User: An arginine on a strand of my target, an LTD domain-containing protein from Phycisphaerae, lies amid the site for a helical minibinder.

Target: MKIVVTLATLLLLTACQNPSGNPELASAPYPMDLHVSNSVPIQVIRDGEFVKIVNSTADDYKNATLWVNQRFSGKLTPLLAGDTMRLNLWILRDSFGEQFNAGGIWRTDEPTELVIAELQIAEDVPLVGLVVIGQQD

Starting binder: DLAEIFKKYYEELYKSSPELQADIILGAAQYDPEIYFRLKKIYKSEGSLEKLIEEFKKIVEKLEQ

Co-folded model of the target and the binder:
Amino acid sequence: MKIVVTLATLLLLTACQNPSGNPELASAPYPMDLHVSNSVPIQVIRDGEFVKIVNSTADDYKNATLWVNQRFSGKLTPLLAGDTMRLNLWILRDSFGEQFNAGGIWRTDEPTELVIAELQIAEDVPLVGLVVIGQQD
Amino acid sequence: DLAEIFKKYYEELYKSSPELQADIILGAAQYDPEIYFRLKKIYKSEGSLEKLIEEFKKIVEKLEQ
Repeated sequence: MKIVVTLATLLLLTACQNPSGNPELASAPYPMDLHVSNSVPIQVIRDGEFVKIVNSTADDYKNATLWVNQRFSGKLTPLLAGDTMRLNLWILRDSFGEQFNAGGIWRTDEPTELVIAELQIAEDVPLVGLVVIGQQD
Repeated sequence: DLAEIFKKYYEELYKSSPELQADIILGAAQYDPEIYFRLKKIYKSEGSLEKLIEEFKKIVEKLEQ
């Protein structure tokens, strides 16, 4: 009994690469059918391992999910009209638990470029396109 | 409806920049664990976006049959 559980746990760890894949943390797959090409004035500004998200709209976004590169997702704290928040990109995961490679001093592979960002506000509502701005230094 | 889903991702692939294409393909593959891990292994071992795209195209073609 314990040996079988331990072996299954080890297999999951070896199949999930650095620091990838906790299946219990996996998000749903990206909802491509909800994708629209429009965007709102919410800026996503990459700052190393983090992003700054600036809500320049008159709308509040509560309980939204951030989608990155049509693959990775993570929950946001409320982003009220006129607010700015900061998010650690390492919290973003795909549906198999693979993390967005935010980079960092001890990573040897190149950080994943943040190309597209979207908000999901409800399960079957079109996504809200965001304005991605590159590295801010 | 895997075929329809992959078709939508394939259409987005044409419109996207090279920096996004690997994530689009692996995003589509998340709907099927066997395809996901196969494509992820190809990308990791070969390190080639071109081979990842080529393999994805073959999968889409098979699904349309």

Advisor: That is the target's Arg71, which meets the binder's second and third helices. All structures and outcomes here are computed, with no affinity measured.

User: Binder Gly27, in helix 2, only grazes target Gln70 and Arg71. Is Gly27Ser predicted to at least match the start?

Advisor: Yes, and to surpass it, becoming the incumbent, or best design so far. Serine hydrogen-bonds to the backbone of target Gln70 and rests against Arg71, which probably outweighs two lost binder contacts with target Tyr30.

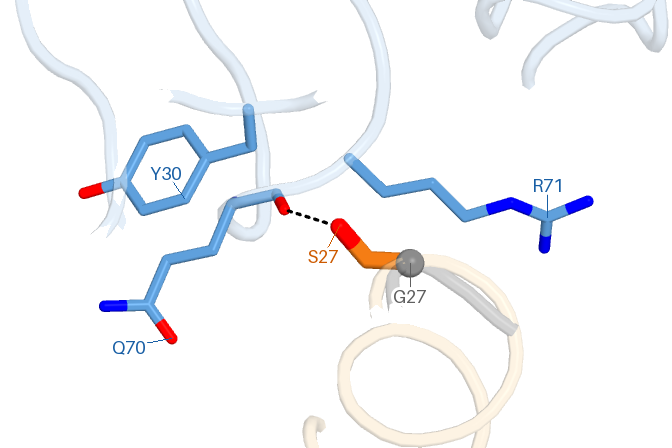
Gly27Ser near target Tyr30, Gln70 and Arg71, with the old binder overlaid on the new pose, old side chain gray, new orange and target residues blue. Only one of the repeated predictions is pictured each time, with dashes for its possible hydrogen bonds; the description keeps to bonds found in a majority of the models.

User: Binder Tyr9, in helix 1, touches target Met32 and hydrogen-bonds to Tyr30's backbone. Glu19, in helix 2, faces the like charge of target Glu113. True or false: Tyr9Phe with Glu19Arg would outperform the incumbent.

Advisor: True, by prediction, and both are kept. Phenylalanine lies against target Tyr30 and Met32, while arginine salt-bridges to Glu113 and reaches Val115. Turning repulsion into attraction plausibly helps, but neither mutation is isolated.

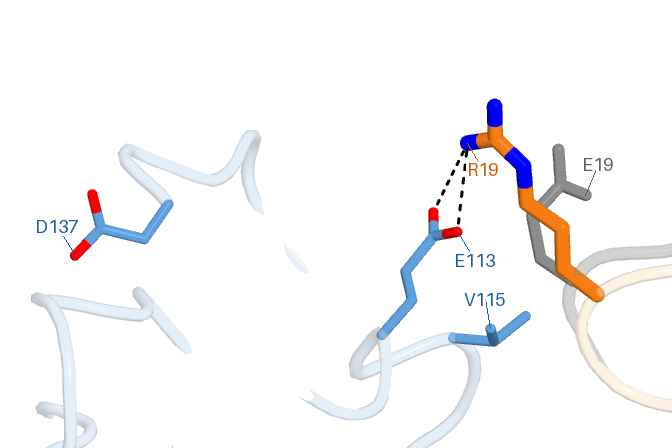
Glu19Arg with target Glu113, Val115 and Asp137.

User: Binder Lys8, in helix 1, salt-bridges to target Asp33, as Arg19 does to Glu113. What happens to affinity with Lys8Leu and Arg19Glu?

Advisor: Predicted affinity falls, so the incumbent stays. Leucine touches target Met32 and Asp33, but both salt bridges vanish and the repulsion with Glu113 returns. Either change could be responsible.

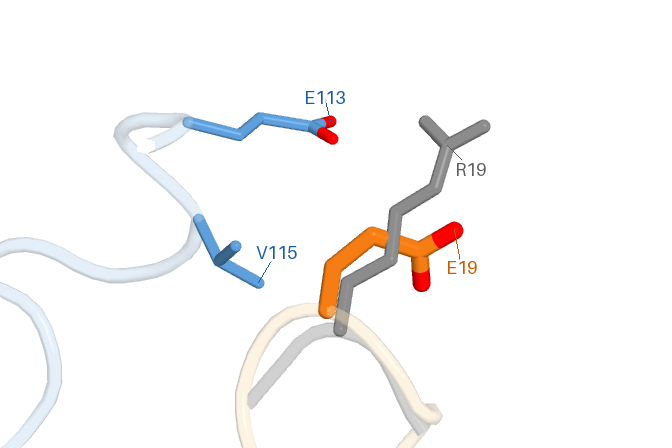
Arg19Glu with target Glu113 and Val115.

User: Binder Tyr31, in helix 2, rests on target Pro29 and hydrogen-bonds to Tyr30's backbone. Does Tyr31Asn improve or spoil binding?

Advisor: It is predicted to spoil it badly, leaving no reliable binding position. Asparagine may be too short to replace the ring's contacts.

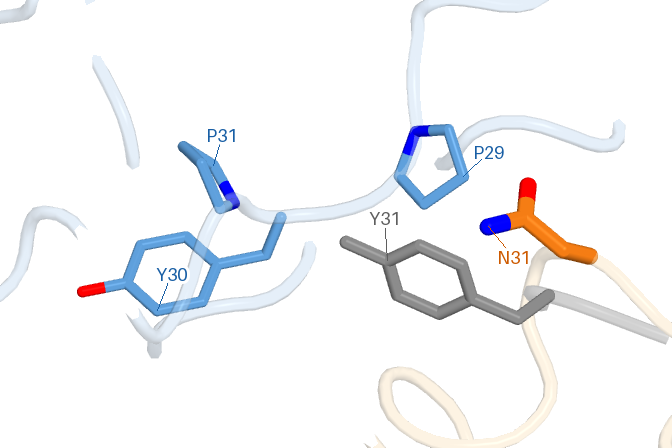
Tyr31Asn overlaid on the earlier pose, near target Pro29, Tyr30 and Pro31.

User: In helix 2, binder Leu26 leans on target Arg71, while Gln30 nestles among Pro29, Asp94, Ser95 and Phe96, hydrogen-bonding to Ser95. Rate Leu26Gln with Gln30Trp.

Advisor: Most likely very harmful, as the model cannot place this mutant confidently. Tryptophan may crowd the target loop, or glutamine may cover Arg71 poorly.

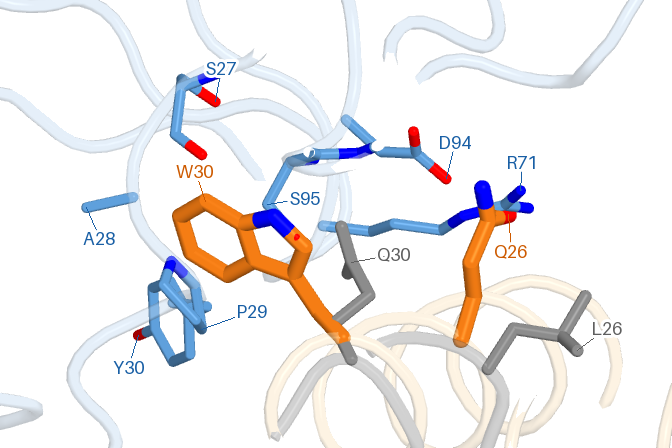
Gln30Trp and Leu26Gln overlaid on the earlier pose, near target Pro29, Arg71 and Asp94 to Phe96.

User: Binder Phe9 contacts target Tyr30 and Met32. Tyr36, in helix 3, sits against target Phe96 and starts out hydrogen-bonded to Arg71 and Asp94. Is the Phe9Leu, Tyr36Ser mutant a better binder?

Advisor: No, it is predicted to be far poorer, with no dependable pose. Losing two rings probably removes too much contact surface, though their shares are unknown.

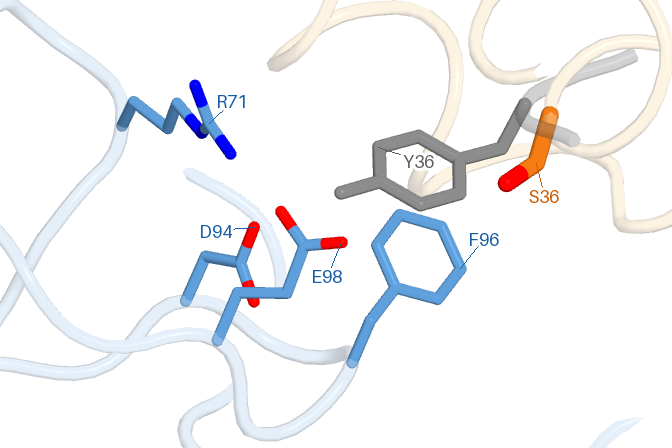
Tyr36Ser with target Arg71, Asp94, Phe96 and Glu98.

User: Binder Tyr14, in helix 1, has no steady target contact, and Phe37, in helix 3, touches target Phe96. I need to at least match the incumbent. Does Tyr14Gln with Phe37Tyr clear that bar?

Advisor: Yes, it is predicted to surpass it, and both carry forward. Glutamine also lacks a steady contact, and tyrosine still touches target Phe96, so the contacts do not explain the gain.

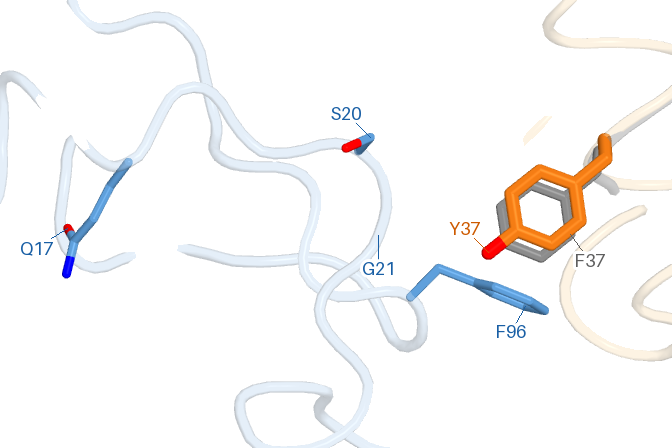
Phe37Tyr with target Gln17, Ser20, Gly21 and Phe96.

User: Binder Leu26 still covers target Arg71, and Gln30 bonds to target Ser95. True or false: Leu26Glu with Gln30Phe would outperform the incumbent.

Advisor: False, it is expected to underperform severely, and its placement is uncertain. Phenylalanine cannot make the amide's hydrogen bonds, and any attraction between glutamate and target Arg71 seems insufficient to compensate.

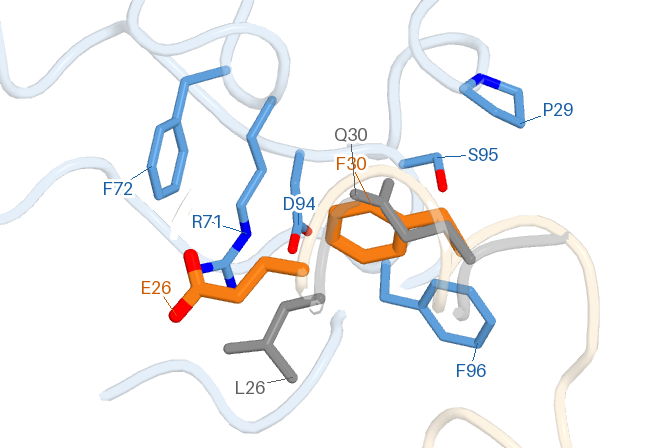
Gln30Phe and Leu26Glu overlaid on the earlier pose, near target Arg71, Phe72 and Asp94 to Phe96.

User: Binder Lys40, in helix 3, salt-bridges to target Glu98 but lies near the positive Arg71. What does Lys40Tyr do to affinity?

Advisor: Predicted affinity holds steady, so lysine stays. Tyrosine hydrogen-bonds to target Glu98, touches Pro19 and removes the like charge, apparently an even trade for the salt bridge.

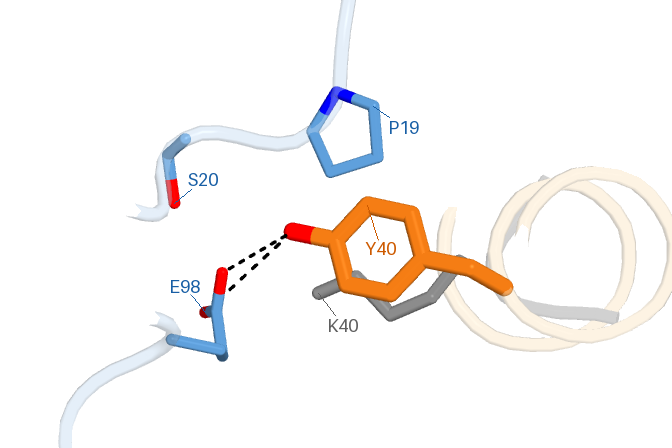
Lys40Tyr with target Pro19, Ser20 and Glu98.

User: Binder Asp23, in helix 2, hydrogen-bonds to target Asn69 and salt-bridges to Arg71, which Leu26 also touches. Do Asp23Glu and Leu26Val improve or spoil binding?

Advisor: They tend to spoil it in the prediction. Glutamate keeps the salt bridge but loses the Asn69 bond, and valine touches target Arg71 and Trp106. Binder Arg19 gains a hydrogen bond, while Gln30 and Tyr36 each lose one, suggesting a shifted fit.

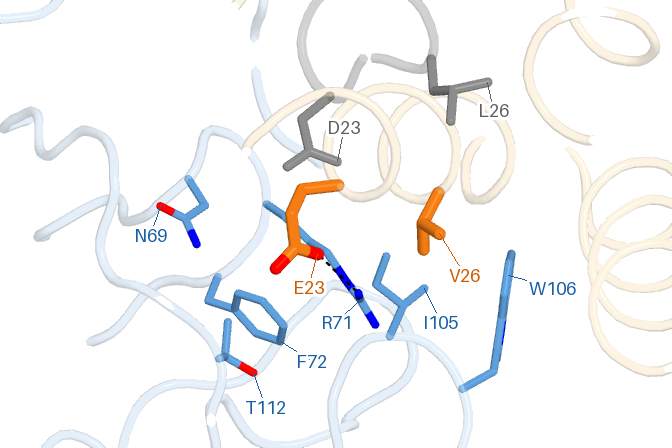
Asp23Glu and Leu26Val with target Asn69, Arg71 and Trp106.

User: Binder Gln30 bonds to both the side chain and backbone of target Ser95. Rate Gln30Arg alone.

Advisor: Strongly harmful, by prediction. Arginine touches target Pro29 and Ser95 without either bond. Binder Tyr31 and Tyr37 lose their contacts too, despite a new bond from Lys40 to target Ser20. The long, charged side chain probably displaces its neighbors.

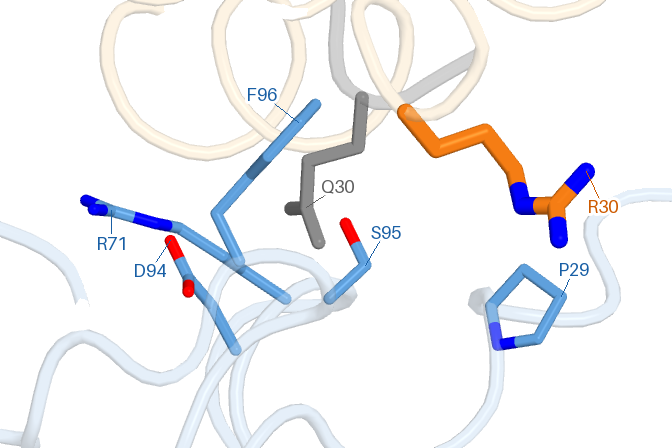
Gln30Arg with target Pro29, Arg71 and Asp94 to Phe96.

User: Binder Tyr31 contacts target Pro29 and Tyr30's backbone. Is the Tyr31Gln mutant a better binder?

Advisor: No, the two are predicted to be on par, and tyrosine stays. Glutamine merely brushes target Pro29, so the ring and its bond seem dispensable. The contacts leave unexplained why asparagine fares so much worse.

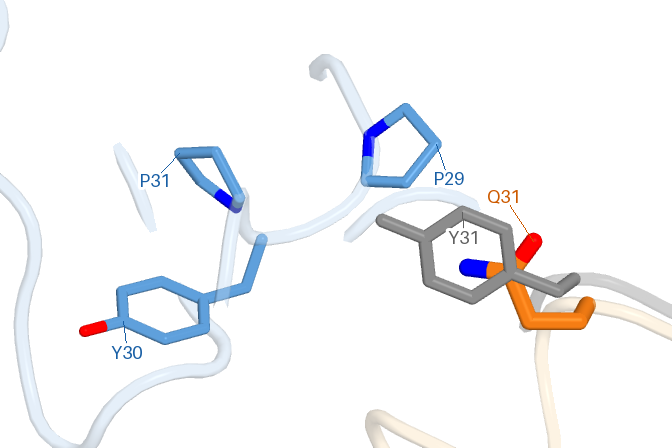
Tyr31Gln with target Pro29, Tyr30 and Pro31.

User: Binder Leu20, in helix 2, lies against target Asn69, Val115 and Ile116. Does Leu20Arg at least equal the incumbent?

Advisor: Yes, it matches it in the prediction, without replacing it. Arginine's hydrocarbon stem plausibly stands in for leucine on target Val115 and Ile116. It gains a hydrogen bond to Gln70, while binder Glu12 loses one to target His35.

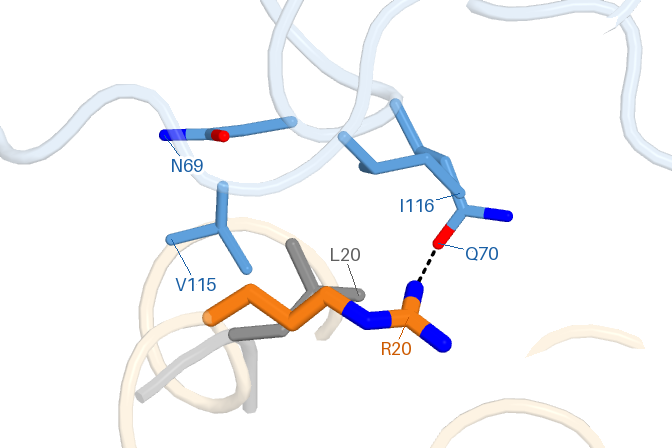
Leu20Arg with target Asn69, Gln70, Val115 and Ile116.

User: Binder Phe9 touches target Tyr30 and Met32, and Asp23 bonds to target Asn69 and Arg71. True or false: Phe9Tyr with Asp23Asn would outperform the incumbent.

Advisor: False, it is predicted to do far worse. Tyrosine trades packing on target Tyr30 for a bond to its backbone. Asparagine stays in place but loses both the salt bridge and the hydrogen bond. The missing charge is a likely cause, though not isolated.

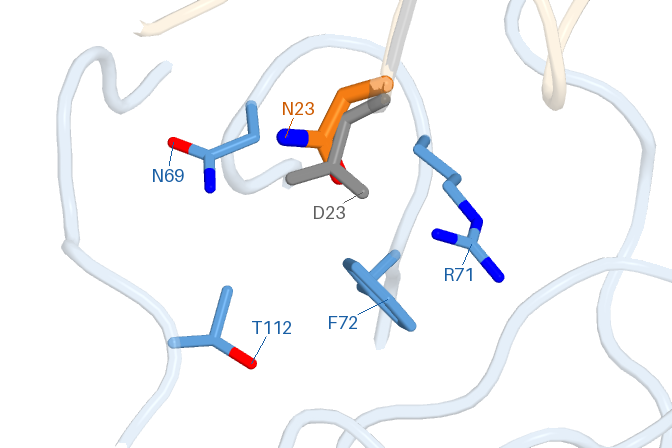
Asp23Asn with target Asn69, Arg71, Phe72 and Thr112.

User: Binder Gln30 holds target Ser95, and Pro33, in helix 3, touches target Phe96. What happens to affinity with Gln30Asn and Pro33Lys?

Advisor: Computed affinity is about unchanged, so neither is kept. Asparagine hydrogen-bonds to target Asp94 and Ser95, and lysine still touches Phe96. A shorter amide apparently suits this polar loop too.

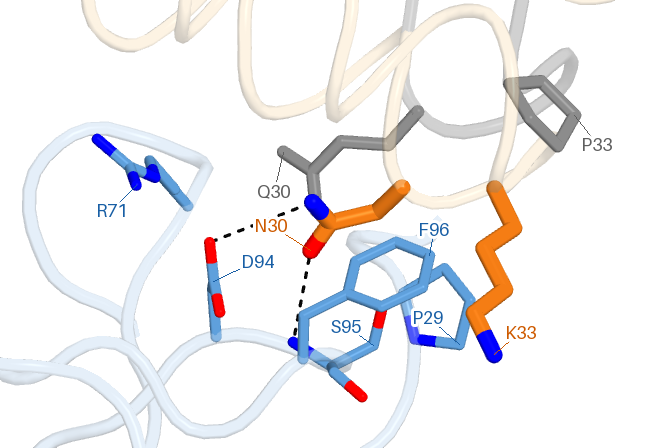
Gln30Asn and Pro33Lys with target Pro29, Arg71 and Asp94 to Phe96.

User: Binder Phe9 and Tyr31 both contact target Tyr30, and also Met32 and Pro29 respectively. Does Phe9Tyr with Tyr31Asn improve or spoil binding?

Advisor: It is predicted to spoil it, though less than Tyr31Asn alone does in an earlier incumbent. Tyrosine bonds to target Tyr30's backbone, while asparagine only skims Pro29 and Phe96. Despite small gains elsewhere, binder Glu12 loses its bonds to target His35 and Gln70, which may contribute.

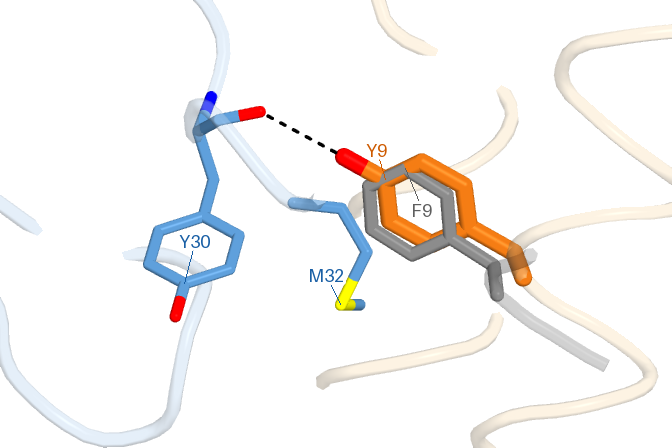
Phe9Tyr with target Tyr30 and Met32.

User: Which design is best overall?

Advisor: The one carrying Tyr9Phe, Tyr14Gln, Glu19Arg, Gly27Ser and Phe37Tyr. It is predicted to bind far better than the start, with a confidently modelled interface.

Final binder: DLAEIFKKFYEELQKSSPRLQADIILSAAQYDPEIYYRLKKIYKSEGSLEKLIEEFKKIVEKLEQ

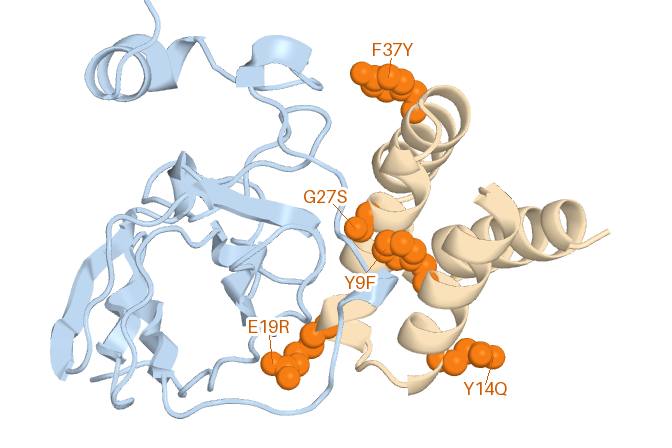
The final complex, with the target pale blue, the binder pale orange and side chains that differ from the start as orange spheres.

User: What does this target want from a binder?

Advisor: The predictions favor Asp23, Leu26 and Ser27 around target Asn69 to Arg71, and a neutral amide at binder position 30 against target Ser95. They also favor Phe9 on target Tyr30 and Met32, tyrosines at 36 and 37 on target Phe96, and positive charges at 8 and 19 facing target Asp33 and Glu113. Of these preferences, only those at 27 and 30 have support from single mutations.

Binder position 20 tolerates arginine, 31 glutamine and 40 tyrosine. The predictions disfavor arginine at 30 and asparagine at 31 and, on evidence from paired mutations, aromatic rings at 30, glutamate at 19, serine at 36 and replacement of Asp23 or Leu26.